Designing an antibody Fv against a Parcubacteria endonuclease

The target is an endonuclease from the Parcubacteria group, or possibly one domain of it: MFFVYIIENNNGKLYIGQTYNLEKRILGHNELGKGYTSKFRPWKLVYSEKFDSRKEAMEREKYLKTGVGREWIKDNIKRA

The starting binder is an antibody Fv: VH: EVQLVESGGGLVQPGKSLKLSCEASGFSIIGINLHWVRQAPGRGLESVAYINYNGSTKKYADAVKGRFTVSRDNAKNLLFLQMNILKSEDTAMYYCARTHLPALYWGQGTMVTVSS VL: DIQMTQSPSSLPASLGDRVTINCQASQDIQGNVNWYQQKPGKAPKLLIYYANYLEDGVPSRFSGSGSGRDSSFTISSLESEDIGSYYCQQNFGLPDTFGPGTKLEIK

Computed backbone of the complex, before any changes:
Amino acid sequence: MFFVYIIENNNGKLYIGQTYNLEKRILGHNELGKGYTSKFRPWKLVYSEKFDSRKEAMEREKYLKTGVGREWIKDNIKRA
Amino acid sequence: EVQLVESGGGLVQPGKSLKLSCEASGFSIIGINLHWVRQAPGRGLESVAYINYNGSTKKYADAVKGRFTVSRDNAKNLLFLQMNILKSEDTAMYYCARTHLPALYWGQGTMVTVSS
Amino acid sequence: DIQMTQSPSSLPASLGDRVTINCQASQDIQGNVNWYQQKPGKAPKLLIYYANYLEDGVPSRFSGSGSGRDSSFTISSLESEDIGSYYCQQNFGLPDTFGPGTKLEIK
Repeated sequence: MFFVYIIENNNGKLYIGQTYNLEKRILGHNELGKGYTSKFRPWKLVYSEKFDSRKEAMEREKYLKTGVGREWIKDNIKRA
Repeated sequence: EVQLVESGGGLVQPGKSLKLSCEASGFSIIGINLHWVRQAPGRGLESVAYINYNGSTKKYADAVKGRFTVSRDNAKNLLFLQMNILKSEDTAMYYCARTHLPALYWGQGTMVTVSS
Repeated sequence: DIQMTQSPSSLPASLGDRVTINCQASQDIQGNVNWYQQKPGKAPKLLIYYANYLEDGVPSRFSGSGSGRDSSFTISSLESEDIGSYYCQQNFGLPDTFGPGTKLEIK
């Protein structure tokens, strides 16, 4: 099972990722990792989707990172 | 406001067909994963059908596979459940649900009773 | 499919009690568990998502935890409005599956 996910920090910054292990990946973002997201902790999971294949998950992740995808996120994930 | 409203339930005889509708308002279903979940009287919740955001993936509970069909009309903001060859064990409240966070947001349900 | 078990099935409790409901999946679900409250005749209402995140507008007396196969849901001090049924739900695999429910009653 593969996941496309969205995390949000306290300032409203979003990060979109893809993983086969959501729990471990989120632990990496908030505690163990040293990449880009470590500079903007803490992160809260605000969306996830499940896929049977990595290819499908990568395609969805790519879509969500486009301008059209970001508008979809604004309308459907960050709405009050 | 965000709402899901199911309709099309009722009393039907075994072997007959029924089509349920779910109308979304306050949001577009485009890009959203959708579910049908049922609850028999006095029983727990059971996933019945799933259709993903672009309709490329549909999943069904074993008990309804081959008899029920899920579909979506994004232009009309509708989700459907076509129920064929109904059995008494299909008697339940049927809920429409959408992905909300890593969880579900639910409609009010529509009651289906399958009885002679 | 991922089977979910839930205990207890019925929970009589007094106002002010701390109550805990447990849920177990048939496999590791990586914290992908949600908790819903259902009042008689009503649709389920989301309380807790992804093991321990509180849904907006839900009182802080509700909490959750979970990792691996195991999850728990706690009401720190039971109030009369908390009567109803509680369901855990895994969101790790397809189809989503639910625990059998816990009926919470006031003694």

The site centers on the target strand from K44 to F51 and the helices around it. At the start, heavy-chain loops reach target V46, Y47, F51, R60 and W72, while the light chain covers target F3, L22, K44, L45 and K50. Numbering runs sequentially along each chain, without an antibody scheme. Every structure here, like every gain, loss and tie, is computed rather than measured.

1. Problem: Are heavy-chain G31R and light-chain Y53V and G93S together deleterious to binding? Solution: Yes, they are predicted to be severely deleterious. Originally, the two glycines make backbone hydrogen bonds to target R60 and K50, respectively, and the tyrosine rests against target K44 and L45. The mutant cannot be placed reliably on the target, so there are no new contacts to explain the loss. The starting design remains the running best.

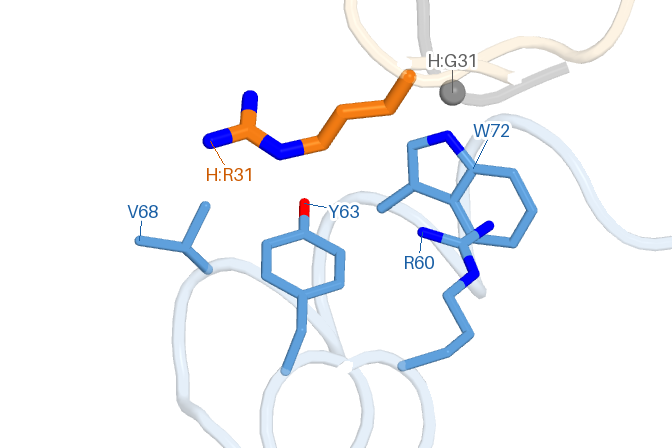
Heavy-chain G31R near target R60, Y63 and W72, with the old side chain gray, the new one orange and target residues blue. Dashes in these pictures mark polar contacts in a single prediction; the description keeps to bonds found in a majority of the models.

2. Problem: Would heavy-chain G26L, G31W and L101M leave the Fv binding any differently from the running best? Solution: Yes, it is predicted to bind more weakly. Position 26 makes no lasting contact either way, the methionine keeps the leucine's contact with target V46, and the tryptophan adds packing against target R60 and Y63. However, heavy-chain Y53 loses target R60 and heavy-chain P102 loses target L45, so the new packing may come at the expense of the old.

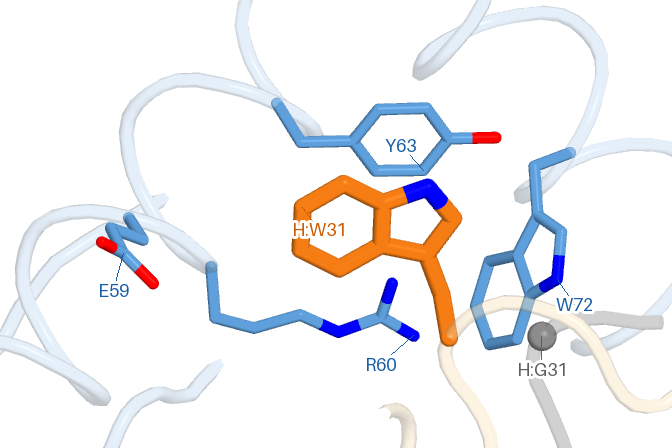
Heavy-chain G31W with target E59, R60, Y63 and W72.

3. Problem: Do heavy-chain P102H and light-chain Y50F and Y53Q make the association less stable? Solution: Yes, the modelled association becomes less stable. The histidine adds a hydrogen bond to target S48, and the phenylalanine still covers target L22, I26 and L45. The glutamine only grazes target K44, giving up the tyrosine's packing and its hydrogen bond to the target L45 backbone. That is a plausible cause, though it is not tested alone.

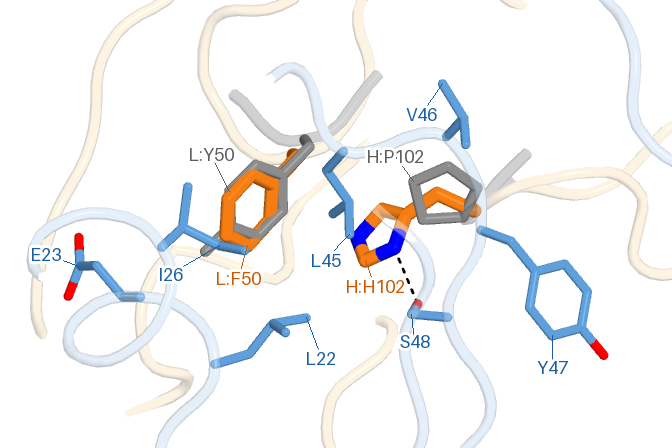
Light-chain Y50F and heavy-chain P102H with target L22, I26, L45 and S48.

4. Problem: Are heavy-chain N33W and T99I, with light-chain G93W, deleterious to binding? Solution: Yes, predicted binding falls sharply. Heavy-chain W33 keeps a hydrogen bond to target E49, but the isoleucine loses the threonine's contact with target Y47. Light-chain W93 trades a backbone hydrogen bond to target K50 for packing against target M1. The Fv shifts on the target, suggesting that the original arrangement cannot hold this much added bulk.

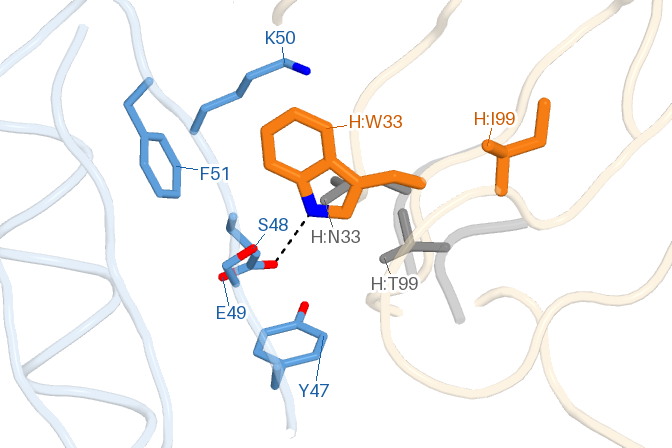
Heavy-chain N33W and T99I with target Y47, E49 and F51.

5. Problem: Would heavy-chain I30V and I32M, with light-chain N32S, change how the Fv binds? Solution: Yes, it is predicted to bind more strongly. The valine preserves a backbone hydrogen bond to target W72, while the longer, flexible methionine touches target N76 as well as W72. The serine gives up only faint contacts, and light-chain D56 gains a salt bridge to target K44. The wider coverage may account for the gain, and all three swaps enter the running best.

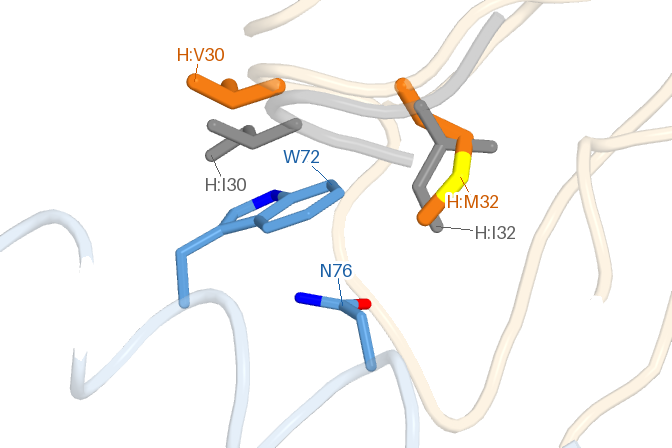
Heavy-chain I32M and I30V with target W72 and N76.

6. Problem: Does heavy-chain G31Y make the association less stable? Solution: Yes, computed stability drops. The backbone still bonds to target R60, and the new ring lies against target Y63 and W72. Across the interface, though, light-chain D56 loses its salt bridge to target K44, and light-chain G93 its hydrogen bond to target K50. This single swap suggests that a side chain here disturbs how the whole Fv sits.

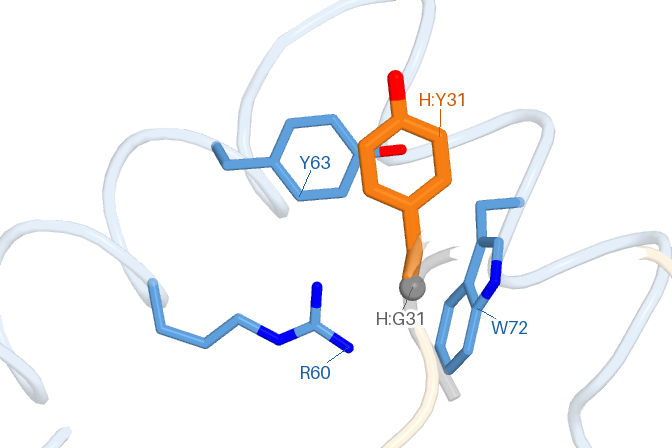
Heavy-chain G31Y with target R60, Y63 and W72.

7. Problem: Are heavy-chain V30I and G31N, with light-chain Y53R, deleterious to binding? Solution: Yes, the predicted loss is large. The restored isoleucine keeps the backbone bond to target W72, and the asparagine adds hydrogen bonds to target R60 and Y63. The arginine, however, abandons the tyrosine's packing against target K44 and L45. A positive charge may be a poor replacement for a ring beside that lysine.

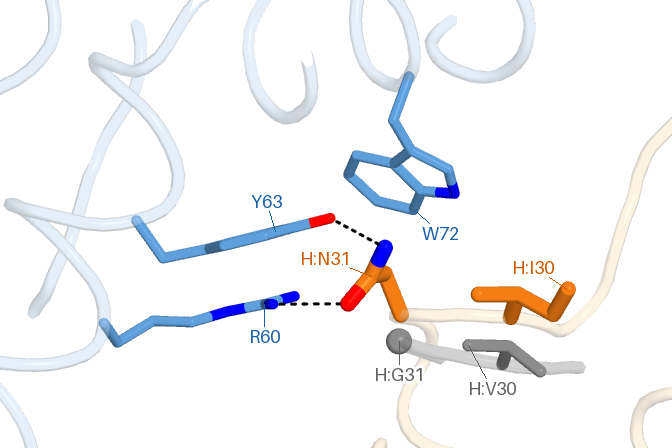
Heavy-chain G31N and V30I with target R60, Y63 and W72.

8. Problem: Would heavy-chain M32F, N33A and H100Y leave binding any different from the running best? Solution: Yes, it is expected to be stronger. The phenylalanine keeps the contacts with target W72 and N76, and its rigid ring may fit the tryptophan better. The alanine gives up a hydrogen bond to target E49, which appears dispensable, and position 100 has no stable contact before or after. The contacts do not single out a cause, and all three swaps are carried forward.

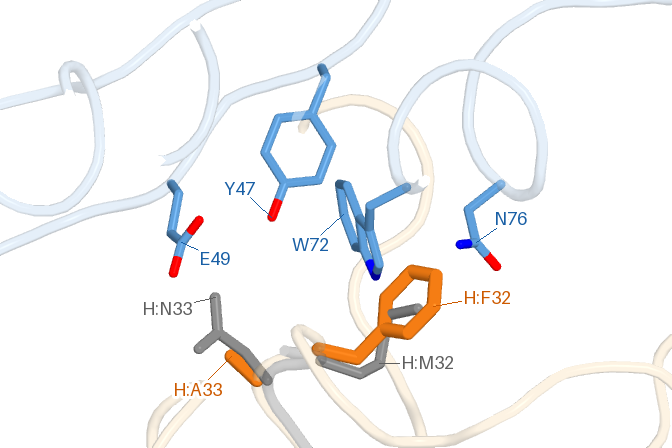
Heavy-chain M32F and N33A with target Y47, E49, W72 and N76.

9. Problem: Does heavy-chain T99N make the association less stable? Solution: Yes, the complex is predicted to be less stable. The threonine sits against target Y47, whereas the asparagine hydrogen-bonds to the target S48 backbone. Since the earlier isoleucine also appears in a losing mutant, threonine's compact shape may suit this spot better than either larger side chain.

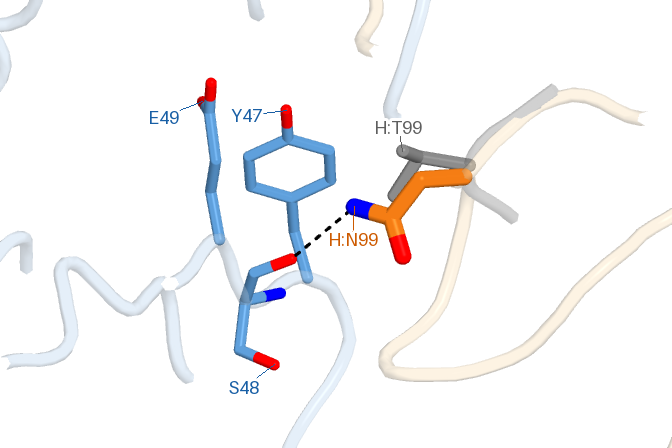
Heavy-chain T99N with target Y47, S48 and E49.

10. Problem: Are heavy-chain Y50W and L101F, with light-chain D96G, deleterious to binding? Solution: Yes, they are computed to be strongly deleterious. The glycine removes a salt bridge to target K50, which heavy-chain position 50 only skims with either ring. The phenylalanine moves from target V46 to L45 and Y47, and heavy-chain P102 and T99 lose their contacts with those residues. Both crowding and the missing charge pair could contribute.

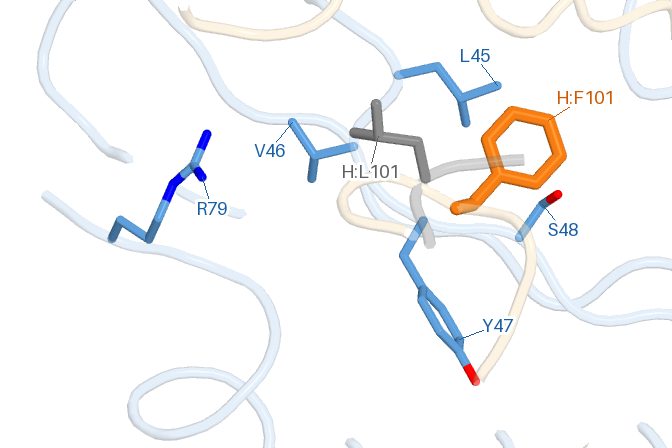
Heavy-chain L101F with target L45, V46 and Y47.

11. Problem: Would heavy-chain T57S leave the Fv binding any differently? Solution: No, predicted binding is essentially unchanged. The threonine's hydrogen bond to target E56 gives way to glancing contact with target D52 and E56, and heavy-chain T99 slips off target Y47. Neither interaction seems essential here. The running best keeps its threonine.

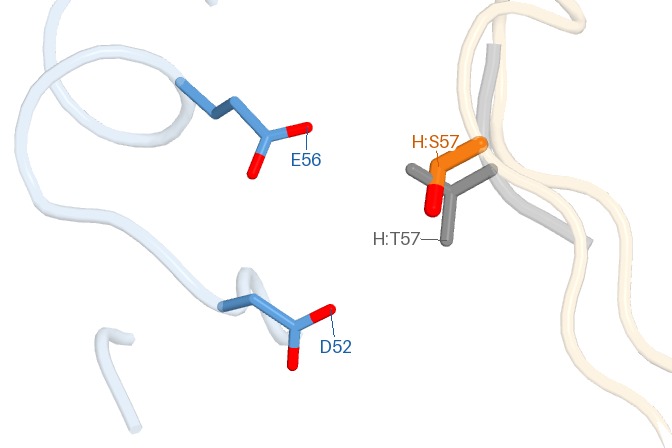
Heavy-chain T57S with target D52 and E56.

12. Problem: Do light-chain Y50G, Y53E and D96S make the association less stable? Solution: Yes, the modelled association is far less stable. The two tyrosines cover target L22, K44 and L45, and neither replacement holds any lasting contact. The serine reaches target K50, but with a hydrogen bond in place of a salt bridge. The likely cost comes from uncovering a largely hydrophobic patch while also removing a charge pair.

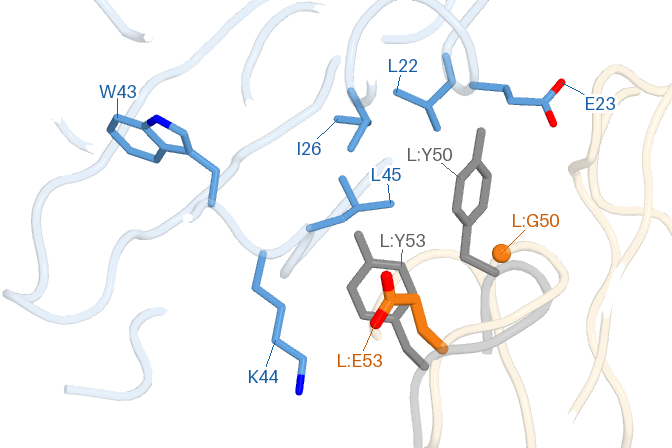
Light-chain Y50G and Y53E with target L22, E23, K44 and L45.

13. Problem: Are heavy-chain F27L and T57N, with light-chain Y50V, deleterious to binding? Solution: Yes, predicted binding is much weaker. The leucine loses a faint contact with target N76, and the asparagine loses the hydrogen bond to target E56. The valine leaves target L22 and E23 and only brushes L45, while light-chain Y53 comes off target K44. Because heavy-chain T57S sheds the E56 bond harmlessly, the missing tyrosine is the likelier culprit.

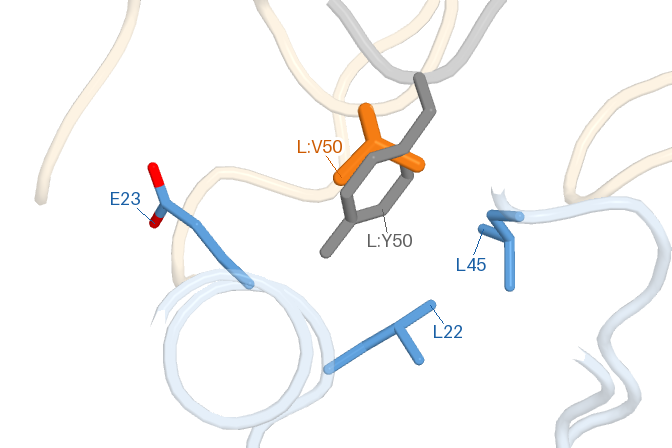
Light-chain Y50V with target L22, E23 and L45.

14. Problem: Would heavy-chain G31K and L101I, with light-chain N91L, change how the Fv binds? Solution: Yes, it is expected to bind far more weakly. The lysine lies against target Y63 and W72, while neighboring heavy-chain V30 loses its backbone bond to W72. The isoleucine keeps target V46, and the leucine can bond to target K50 only through its backbone. Added bulk and positive charge near target R60 may hurt, as may losing the asparagine's polar side chain.

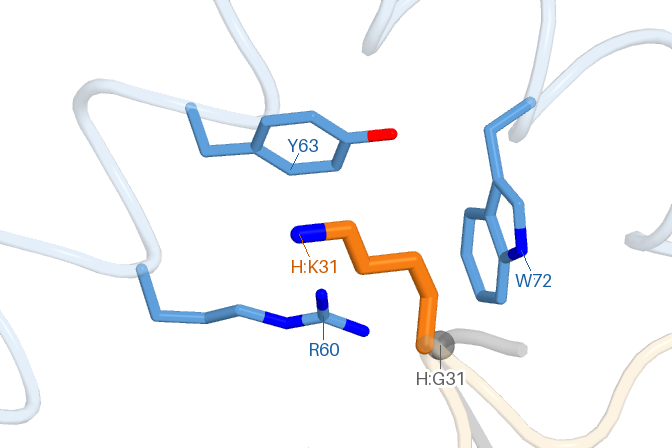
Heavy-chain G31K with target R60, Y63 and W72.

15. Problem: Does light-chain G93A make the association less stable? Solution: No, computed stability is about the same. The glycine's backbone hydrogen bond to target K50 is replaced by slight contact with target M1 and K50, and heavy-chain T99 again leaves target Y47. There seems to be room for a methyl group but no benefit from it, so the glycine stays.

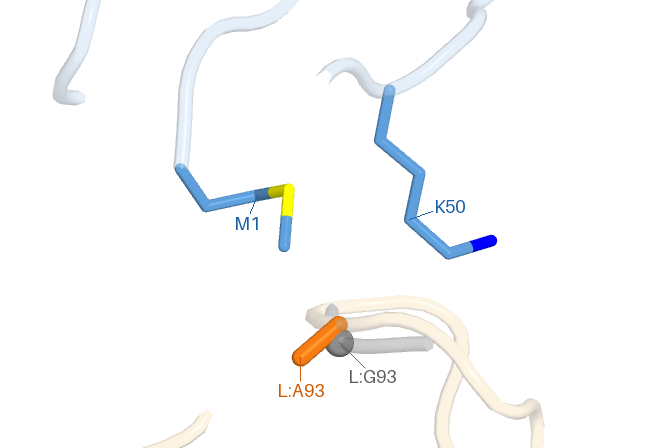
Light-chain G93A with target M1 and K50.

16. Problem: Is light-chain G31K deleterious to binding? Solution: No, it is predicted to be advantageous. The glycine hardly reaches target E23, whereas the lysine packs against it. Their opposite charges may help, although no salt bridge is seen. Light-chain Y50 loses target L22 and E23, and heavy-chain T99 loses target Y47, but heavy-chain V2, R98 and Y100 gain contacts with the target's tail, K78 to A80. Part of the benefit may therefore be indirect. The swap joins the running best.

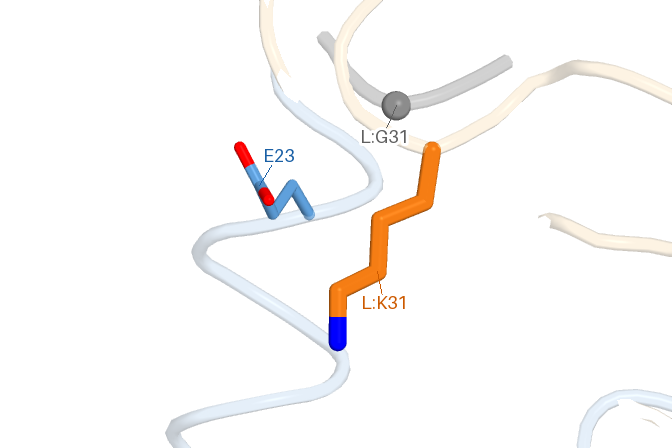
Light-chain G31K with target E23.

17. Problem: Would heavy-chain Y53F, with light-chain Q30H and Y53K, leave binding any different from the running best? Solution: Yes, it is predicted to be weaker. The phenylalanine keeps target R60 but exchanges F51 for Y63. The histidine drops the glutamine's hydrogen bonds to target N21 and E23, and the lysine loses the tyrosine's hold on target K44 and L45. The newly gained tail contacts also disappear, so several losses could share the blame.

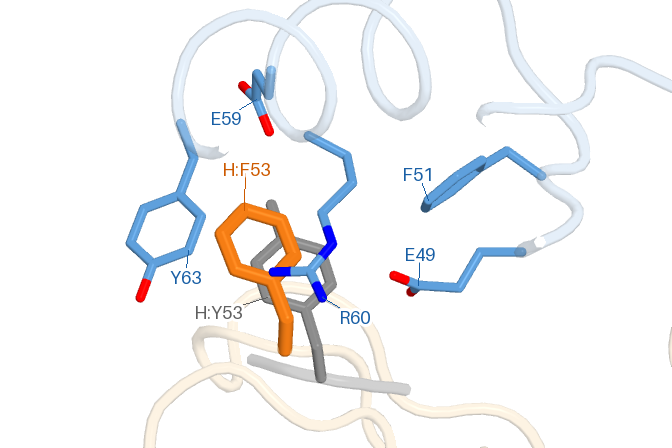
Heavy-chain Y53F with target F51, R60 and Y63.

The overall best is mutant 16: VH: EVQLVESGGGLVQPGKSLKLSCEASGFSIVGFALHWVRQAPGRGLESVAYINYNGSTKKYADAVKGRFTVSRDNAKNLLFLQMNILKSEDTAMYYCARTYLPALYWGQGTMVTVSS VL: DIQMTQSPSSLPASLGDRVTINCQASQDIQKSVNWYQQKPGKAPKLLIYYANYLEDGVPSRFSGSGSGRDSSFTISSLESEDIGSYYCQQNFGLPDTFGPGTKLEIK

It carries heavy-chain I30V, I32F, N33A and H100Y, plus light-chain G31K and N32S. It is predicted to bind far better than the starting design, and its interface is modelled with confidence.

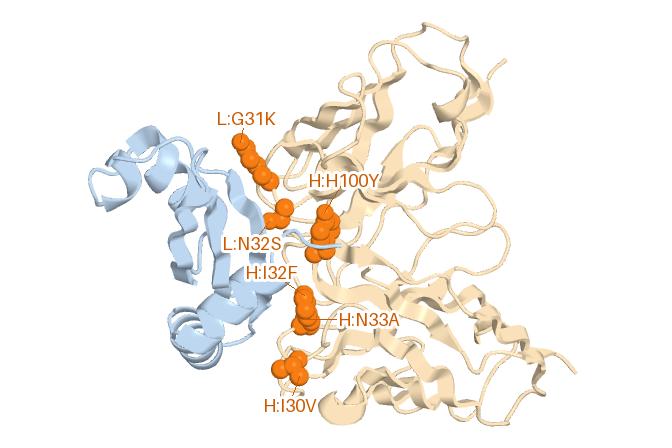
The whole final complex, with the target pale blue, the binder pale orange and side chains that differ from the start as orange spheres.

On the heavy chain, the predictions favor a large hydrophobic residue at 32 against target W72 and N76, although methionine and phenylalanine each arrive with other swaps. They also favor a compact threonine at 99. Heavy-chain L101 and P102 supply nonpolar contacts with target V46 and L45, heavy-chain Y53 covers target F51 and R60, and heavy-chain Y100 lies along the target's tail.

On the light chain, they favor lysine at 31 beside target E23, tyrosines at 50 and 53 over target K44 and L45, and polar N91 and acidic D96 around target K50. Only the lysine is tested alone; the rest is inferred from combined swaps.

The predictions argue against removing those light-chain tyrosines, breaking the salt bridge to target K50, or crowding the central strand with large rings. They also argue for keeping glycine at heavy-chain 31, since every mutant that replaces it fares worse, even when the new side chain makes contacts of its own.